A binder at this site had to cover nonpolar side chains on the target's strands while also satisfying the backbone groups and polar side chains of the neighboring loops. The target was a DUF4397 domain-containing protein from Gemmatimonadota. All structures and binding effects described here were computed, and none was measured at the bench.

Target sequence: MTIRSMGFIAALALVGAACGTKEAAGPLEPTGPTGRVRFVNLITDPARLPLNAILESVPFGVNLGYGGTTPSSLPSPATANYSAILAGDRTLVLQKTADPTVTVATLTFTIVQDDDHSVYATGGTGGGAITGFMTTDPTPAPGAGQVAVRIVNMSPTGGALDFFVTAPNADLSTATPTASNVAYHGESQYVNIAAGTYQIRAVPAGTAPASRSASVVINFTPPATPTPFPAGGARTIVAGDAAAGGSPLRAFLLPDR

Starting minibinder, 63 residues: MERLVERLFNLYMRLKYGTTNPEAFKEGLEEYKRLIKEMEEDGSFDENILKEFKKAFEKLKKR

The two are predicted to dock like this:
Amino acid sequence: MTIRSMGFIAALALVGAACGTKEAAGPLEPTGPTGRVRFVNLITDPARLPLNAILESVPFGVNLGYGGTTPSSLPSPATANYSAILAGDRTLVLQKTADPTVTVATLTFTIVQDDDHSVYATGGTGGGAITGFMTTDPTPAPGAGQVAVRIVNMSPTGGALDFFVTAPNADLSTATPTASNVAYHGESQYVNIAAGTYQIRAVPAGTAPASRSASVVINFTPPATPTPFPAGGARTIVAGDAAAGGSPLRAFLLPDR
Amino acid sequence: MERLVERLFNLYMRLKYGTTNPEAFKEGLEEYKRLIKEMEEDGSFDENILKEFKKAFEKLKKR
Repeated sequence: MTIRSMGFIAALALVGAACGTKEAAGPLEPTGPTGRVRFVNLITDPARLPLNAILESVPFGVNLGYGGTTPSSLPSPATANYSAILAGDRTLVLQKTADPTVTVATLTFTIVQDDDHSVYATGGTGGGAITGFMTTDPTPAPGAGQVAVRIVNMSPTGGALDFFVTAPNADLSTATPTASNVAYHGESQYVNIAAGTYQIRAVPAGTAPASRSASVVINFTPPATPTPFPAGGARTIVAGDAAAGGSPLRAFLLPDR
Repeated sequence: MERLVERLFNLYMRLKYGTTNPEAFKEGLEEYKRLIKEMEEDGSFDENILKEFKKAFEKLKKR
């Protein structure tokens, strides 16, 4: 799916300048090959947060705390929000909001024409190194009444995880993993599930079915209203550490579509 | 507010990478300047963010 900015015009009615009149200003259609991008802040070092994100020398996001995203998702229902940018090698500079002379990290990545991308910043616990990771977000259109769901593991300390996206309180010992063995900086394929409300649980990868219930390290049920997994939508479930690193692990729900 | 940052970022990218129709470009620069002024008048934004958008505006004018 391609998202395009409006062509010409918004505006203020000028008056109508006589012939050939256009509104004074409006969105421009990009003329070069573009892709789209969003940024997700998962840096587990509170001393270096919040941050401003500067993409290709222009402010892209401001005052991003742990789990903050830019562009921001709309509140209700949550909808995907990505920004267009020219395809090719791109640089994102993360600076402390309180002191922009402090560079927290510089991330480089390649934007592919017509693709959506998520750029994650992760790590940094205790002043440690910060690393970037990027996904391509193809967001396949699901079938009628369905939502596409993908898992991304951005937890530096949780190890590889098996994920279960189930009806609330479903028996994990008989459940089929939604995604298995998702390592740090790993992602699953998208899978289609019925639209609705789900409980998201994760256990260490390879946990025997009988032991799953006692081994849960992520347990998150998004609010039912507005529906977190709407028909026709796509969602990325992101695992992360606690804000200062380590346990308890947590999940974030990102709208891709 | 976050929405002003998003609007200015998106307009910058359209002006930098979009059509080179001179009239549309001129109108886009005027809108960019108006949004910077709106950001200044809002008063809730850090002056470093304003400085970065103004610096970007000057680069667009030289294009």

Binder helix 1 supplied most of the initial interface, supported by the following loop and helix 3. Each trial made swaps in the best design so far, called the template, and was compared with it.

Trial 1 made V5F+Y17F in helix 1, where V5 touched target V62, and Y17 rested on target L86 and hydrogen-bonded through its backbone to T31. Once these swaps were introduced, the design became a weaker predicted binder, and the template was kept. In a shifted pose, F5 met target P59, F60 and V62, while F17 touched L86 and R90 but lost the T31 bonds. New bonds from binder Y12 and K16 to the target E56 backbone apparently did not compensate.

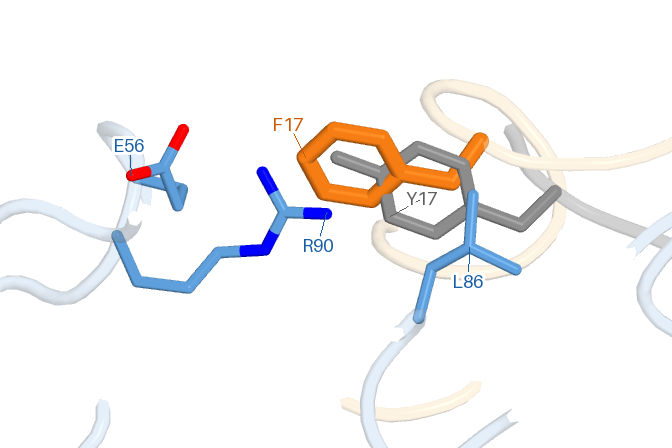
Y17F is shown with target E56, L86 and R90, with the old side chain gray, the new one orange and target residues blue. Here and below, any dashes link polar atoms that lie close in one sampled model; the description keeps to bonds found in a majority of the models.

Trial 2 made E6H+F9L. E6 had touched target P71 and hydrogen-bonded to S72, and F9 had lain against target L55, V58, F60 and S83. Our model suggested that the pair severely hindered recognition, and it was discarded. The variant could not be placed reliably, so neither swap could be singled out.

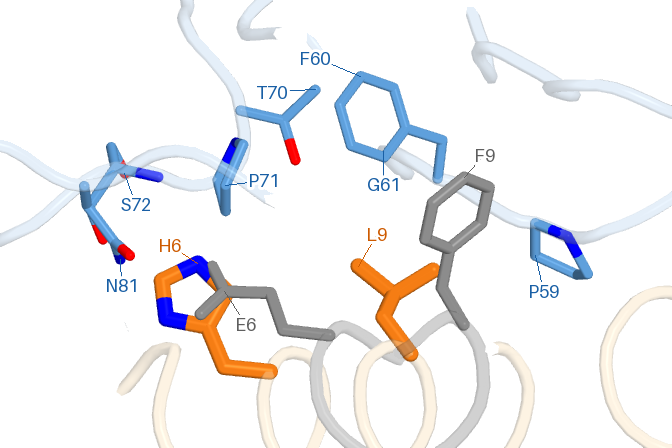
E6H+F9L is shown with target P59, F60, G61, T70, P71, S72 and N81.

Trial 3 made Y12L+I49Y. Y12 in helix 1 had touched target V58, and I49 in helix 3 had touched target N52, P59 and V62. In the prediction, the variant looked like a far worse binder than the template and was dropped. No dependable pose emerged; lost coverage by leucine or crowding by tyrosine may have been responsible.

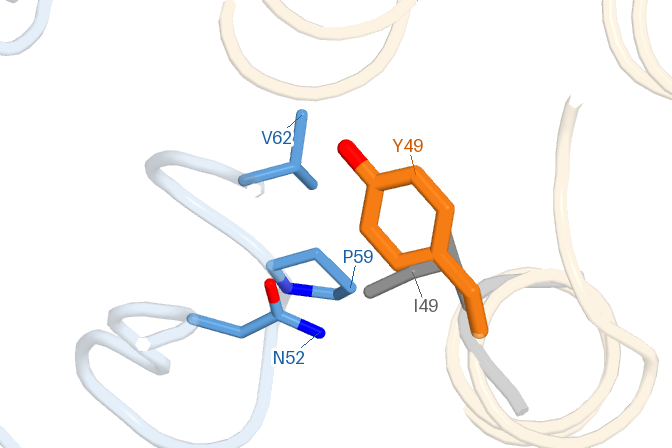
I49Y is laid onto the template's pose beside target N52, P59 and V62.

Trial 4 made R14L+N48Y. R14 in helix 1 had rested on target L28, and N48 in helix 3 on target P100. The change was predicted to help binding, and the variant became the template. The pose shifted, with L14 reaching target F8, I9, L12, L28, E29 and P30. Y48 lay against target Q95 and P100 and hydrogen-bonded to Q95. Leucine plausibly suited its largely nonpolar surroundings better than charged arginine, while tyrosine offered both a ring and a hydroxyl, but their contributions were not separated.

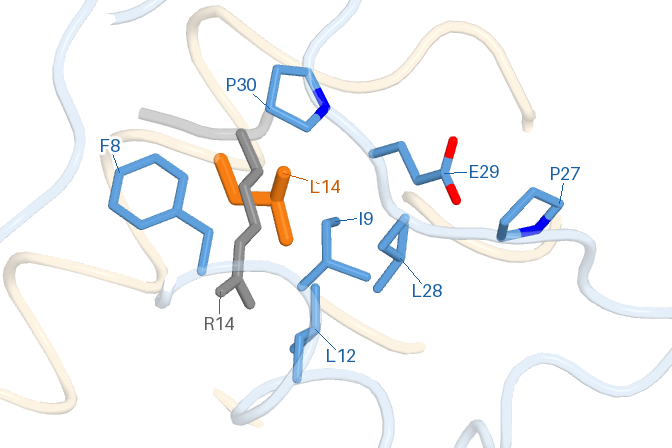
R14L is shown with target F8, I9, L12, P27, L28, E29 and P30.

Trial 5 made R3Y+E6N in helix 1. R3 had no persistent partner, whereas E6 touched target P71 and S72 and hydrogen-bonded to S72 and N81. The computed effect on binding was favorable, and both swaps were carried forward. In an adjusted pose, Y3 also lacked a steady partner, while N6 kept target P71 and bonded to T70 and the backbones of F60 and S72. A short amide that both donates and accepts hydrogen bonds may have fitted better here, although an indirect role for Y3 remained possible.

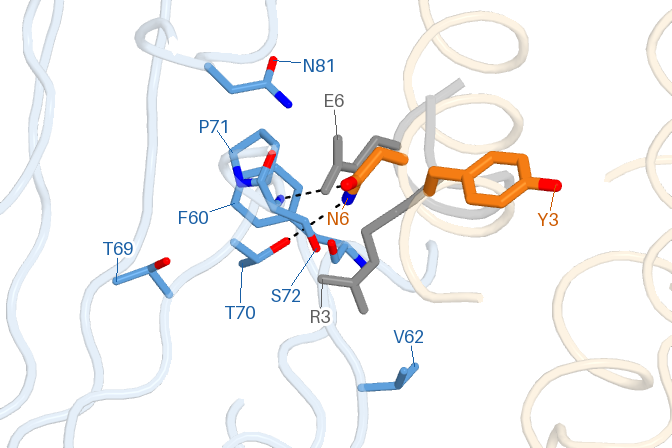
R3Y+E6N is shown with target F60, V62, T69, T70, P71, S72 and N81.

Trial 6 made N6S+F25I. N6 had bridged target F60, T70 and S72, while F25 in helix 2 only grazed target L28. Modelled against the target, the variant showed a loss in affinity and was set aside. The pose moved, and S6 retained target P71 and S72 but not F60 or T70, while I25 had no lasting contact. Binder Y3 and R7 gained target P75 and L74, respectively. Serine was perhaps too short to reproduce the bridge.

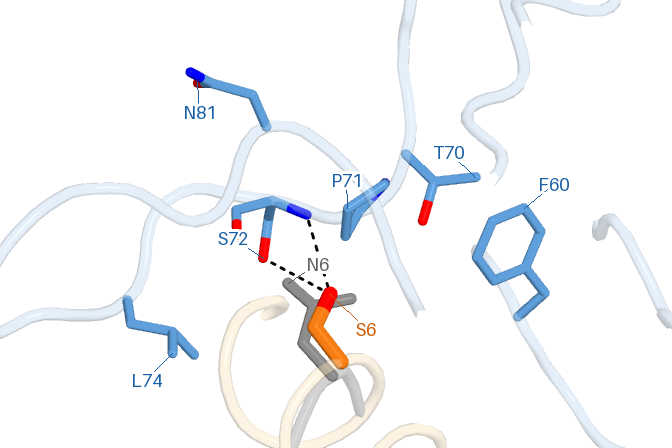
N6S is shown with target F60, T70, P71, S72, L74 and N81.

Trial 7 made F9L+A24G. F9 had covered target L55, V58, F60 and S83, and A24 in helix 2 had brushed target P27 and L28. With these swaps, the design became a much weaker predicted binder, and the template stood. Its placement was uncertain. Leucine may have underfilled the patch, and glycine may have loosened helix 2.

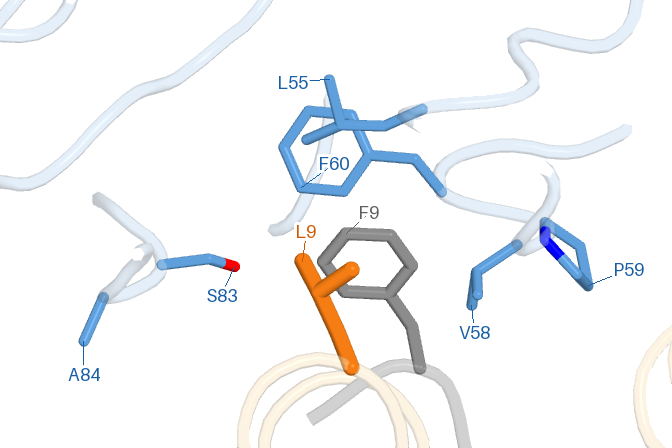
F9L is shown with target L55, V58, P59, F60, S83 and A84.

Trial 8 made T19Q+Y48V. Loop residue T19 had shared a backbone hydrogen bond with target E29 and touched T31, and Y48 had engaged target Q95 and P100. The model suggested that the swaps strongly hindered recognition, and neither was kept. Q19 preserved the loop contacts, but V48 retained only target P100. Loss of Q95, which short, nonpolar valine no longer reached, was the likelier cause.

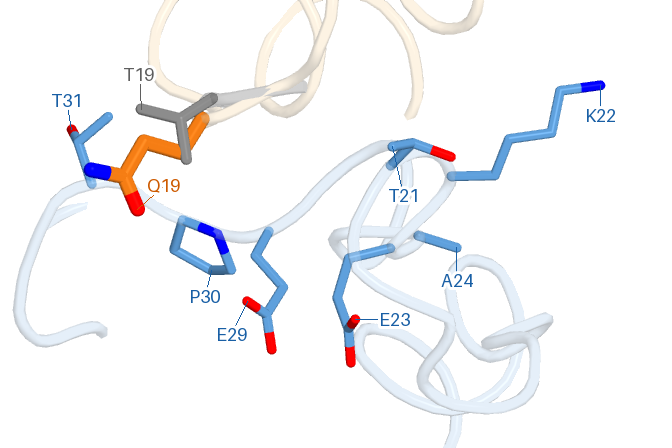
T19Q is shown with target T21, K22, E23, A24, E29, P30 and T31.

Trial 9 made Y12W+I49R, where Y12 had contacted target V58 and I49 had contacted target P59 and V62. The modelled variant looked like a much poorer binder than the template, which was retained. No trustworthy pose was obtained. As with tyrosine earlier, a larger, more polar residue at binder position 49 may have suited this nonpolar surface poorly, but position 12 changed on both occasions.

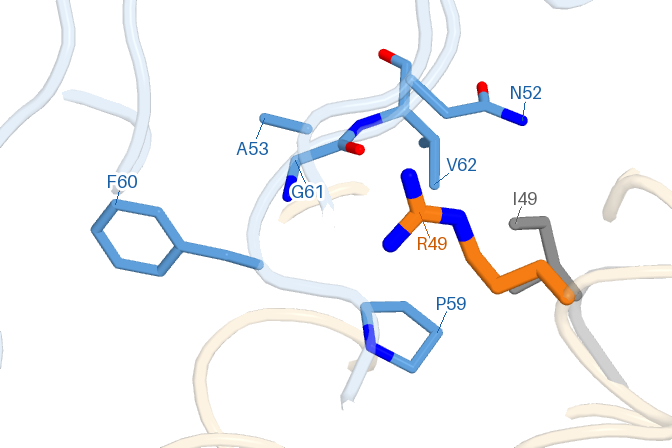
I49R is laid onto the template's pose beside target N52, A53, P59, F60, G61 and V62.

Trial 10 made F9M+T19I. F9 had occupied the patch around target L55 and F60, and T19 had adjoined target E29 and T31. The change was predicted to hurt binding greatly and was rejected. New contacts could not be assigned with confidence. Like leucine, methionine may have been a poor substitute for a flat ring, though isoleucine in the loop could also have contributed.

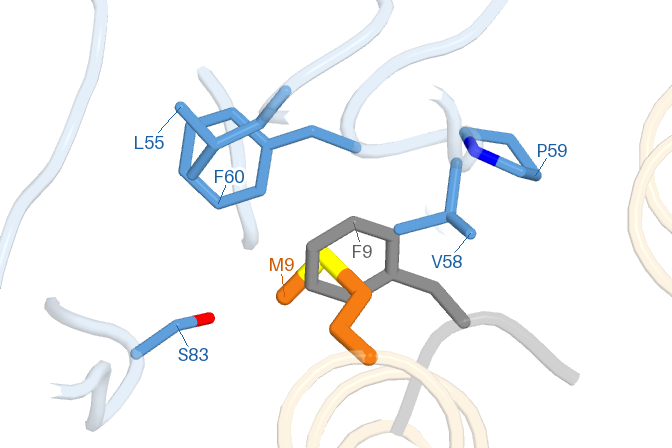
F9M is shown with target L55, V58, P59, F60 and S83.

Trial 11 made L14M+Y17F. L14 had touched target F8, L12 and L28, and Y17 had engaged target T31 and L86. The computed effect was about neutral, leaving the template unchanged. In a shifted pose, M14 touched target L28 and P30, and binder L11 gained target I9. F17 kept the backbone bonds to target T31 and met P30, T34, I85 and L86. The tyrosine hydroxyl thus seemed dispensable, suggesting that the loss in trial 1 involved V5F or the different template.

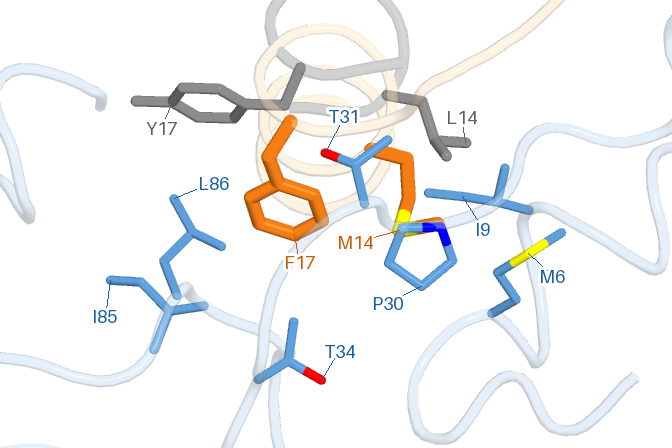
L14M+Y17F is shown with target M6, I9, P30, T31, T34, I85 and L86.

Trial 12 made E2D+F53I. E2 in helix 1 had skimmed target V62 and S72, and F53 in helix 3 had covered target V58 and P59. The variant showed essentially no change in predicted affinity and was not adopted. The pose shifted, D2 stayed marginal, and I53 kept only target P59, implying that a smaller nonpolar residue could serve there.

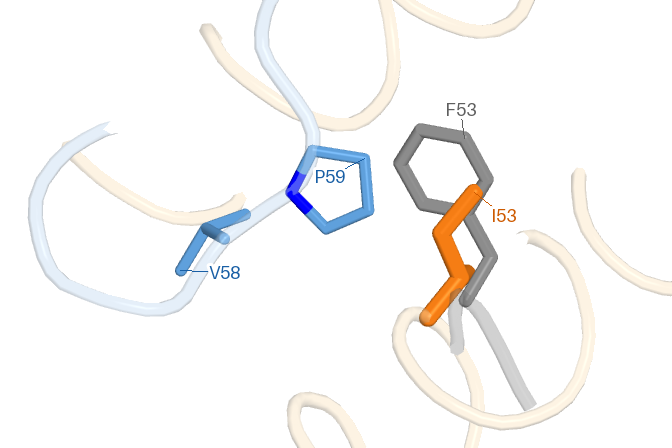
F53I is shown with target V58 and P59.

Trial 13 made N10S+F53H. N10 in helix 1 had hydrogen-bonded to target S83, and F53 had lain on target V58 and P59. Once both swaps were in place, the design became a far weaker binder in the model and was discarded. S10 scarcely reached target S83, and H53 kept only P59. Binder M13 gained target V58, but N6 lost its bonds to the target F60 and S72 backbones. Because I53 had given up V58 without evident cost, the lost hydrogen bonds or histidine's polarity seemed better explanations.

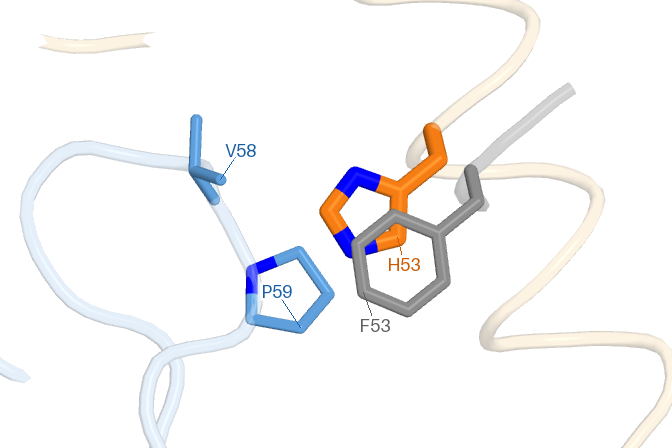
F53H is shown with target V58 and P59.

Trial 14 made F9W+Y17Q. F9 had contacted target L55, V58, F60 and S83, and Y17 target T31 and L86. Our model suggested little effect on recognition, so the template remained. W9 kept the old partners, added target P59 and I85, and hydrogen-bonded to the L55 backbone. Q17 bonded to target T31 and touched L86, while binder T19 lost its backbone bond to target E29. Position 9 apparently accepted another aromatic ring, although gains and losses may have cancelled.

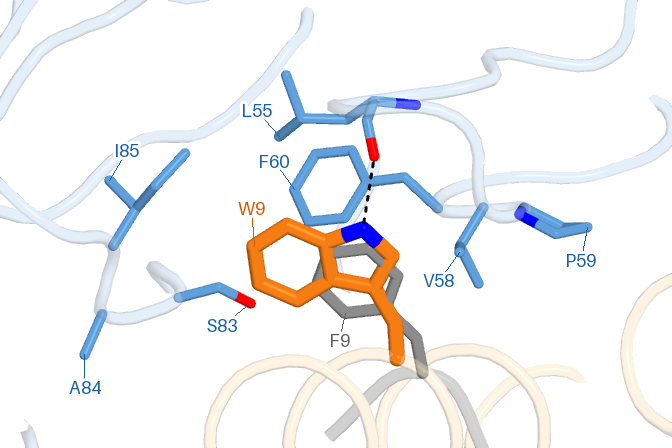
F9W is shown with target L55, V58, P59, F60, S83, A84 and I85.

Trial 15 made E2N+G18S. E2 had only glancing contact with target V62 and S72, as did loop residue G18 with target E29, P30 and T31. The change was predicted to help binding and was adopted. N2 settled against target G61 and V62 and hydrogen-bonded to the V62 backbone, while S18 touched target L28. Either swap may have secured an edge of the interface, with asparagine offering a hydrogen-bond donor that glutamate and aspartate lacked.

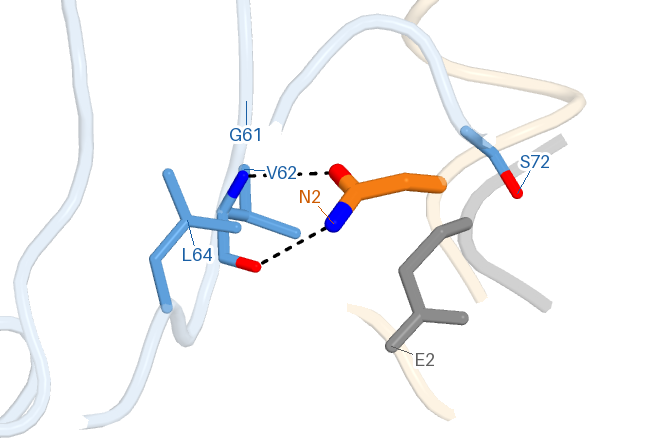
E2N is shown with target G61, V62, L64 and S72.

The best design carried E2N+R3Y+E6N+R14L+G18S+N48Y and was predicted to bind far better than the start, with a confidently modelled interface.

Final sequence: MNYLVNRLFNLYMLLKYSTTNPEAFKEGLEEYKRLIKEMEEDGSFDEYILKEFKKAFEKLKKR

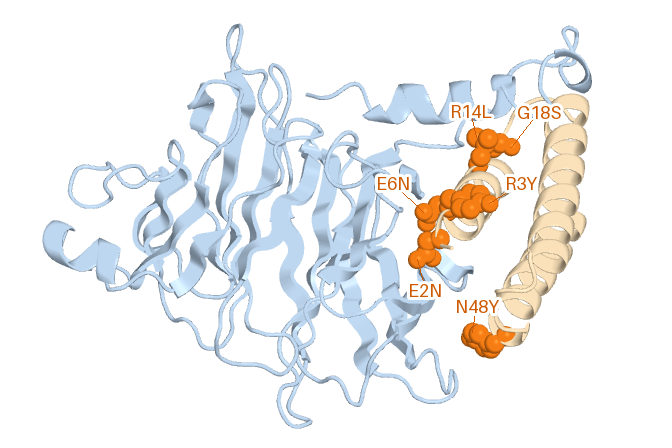
The whole final complex is shown with the target pale blue, the binder pale orange and the side chains that differ from the start as orange spheres.

Because swaps came in pairs, preferences at single positions remained inferences. The predictions favored an aromatic ring at binder position 9 against target L55, V58 and F60, supported by nonpolar residues at 5, 49 and 53 and tyrosine at 12. They favored asparagines at binder positions 2, 6 and 10 for hydrogen bonds to target T70, S83 and nearby backbone groups, and tyrosine at 48 to reach target Q95 and P100. Near target L28, they favored leucine or methionine at binder position 14 and serine at 18, while position 17 tolerated several side chains when bonding to target T31 persisted. The predictions disfavored designs with leucine or methionine at binder position 9, serine at 6 or 10, valine at 48, bulky polar residues at 49 or histidine at 53.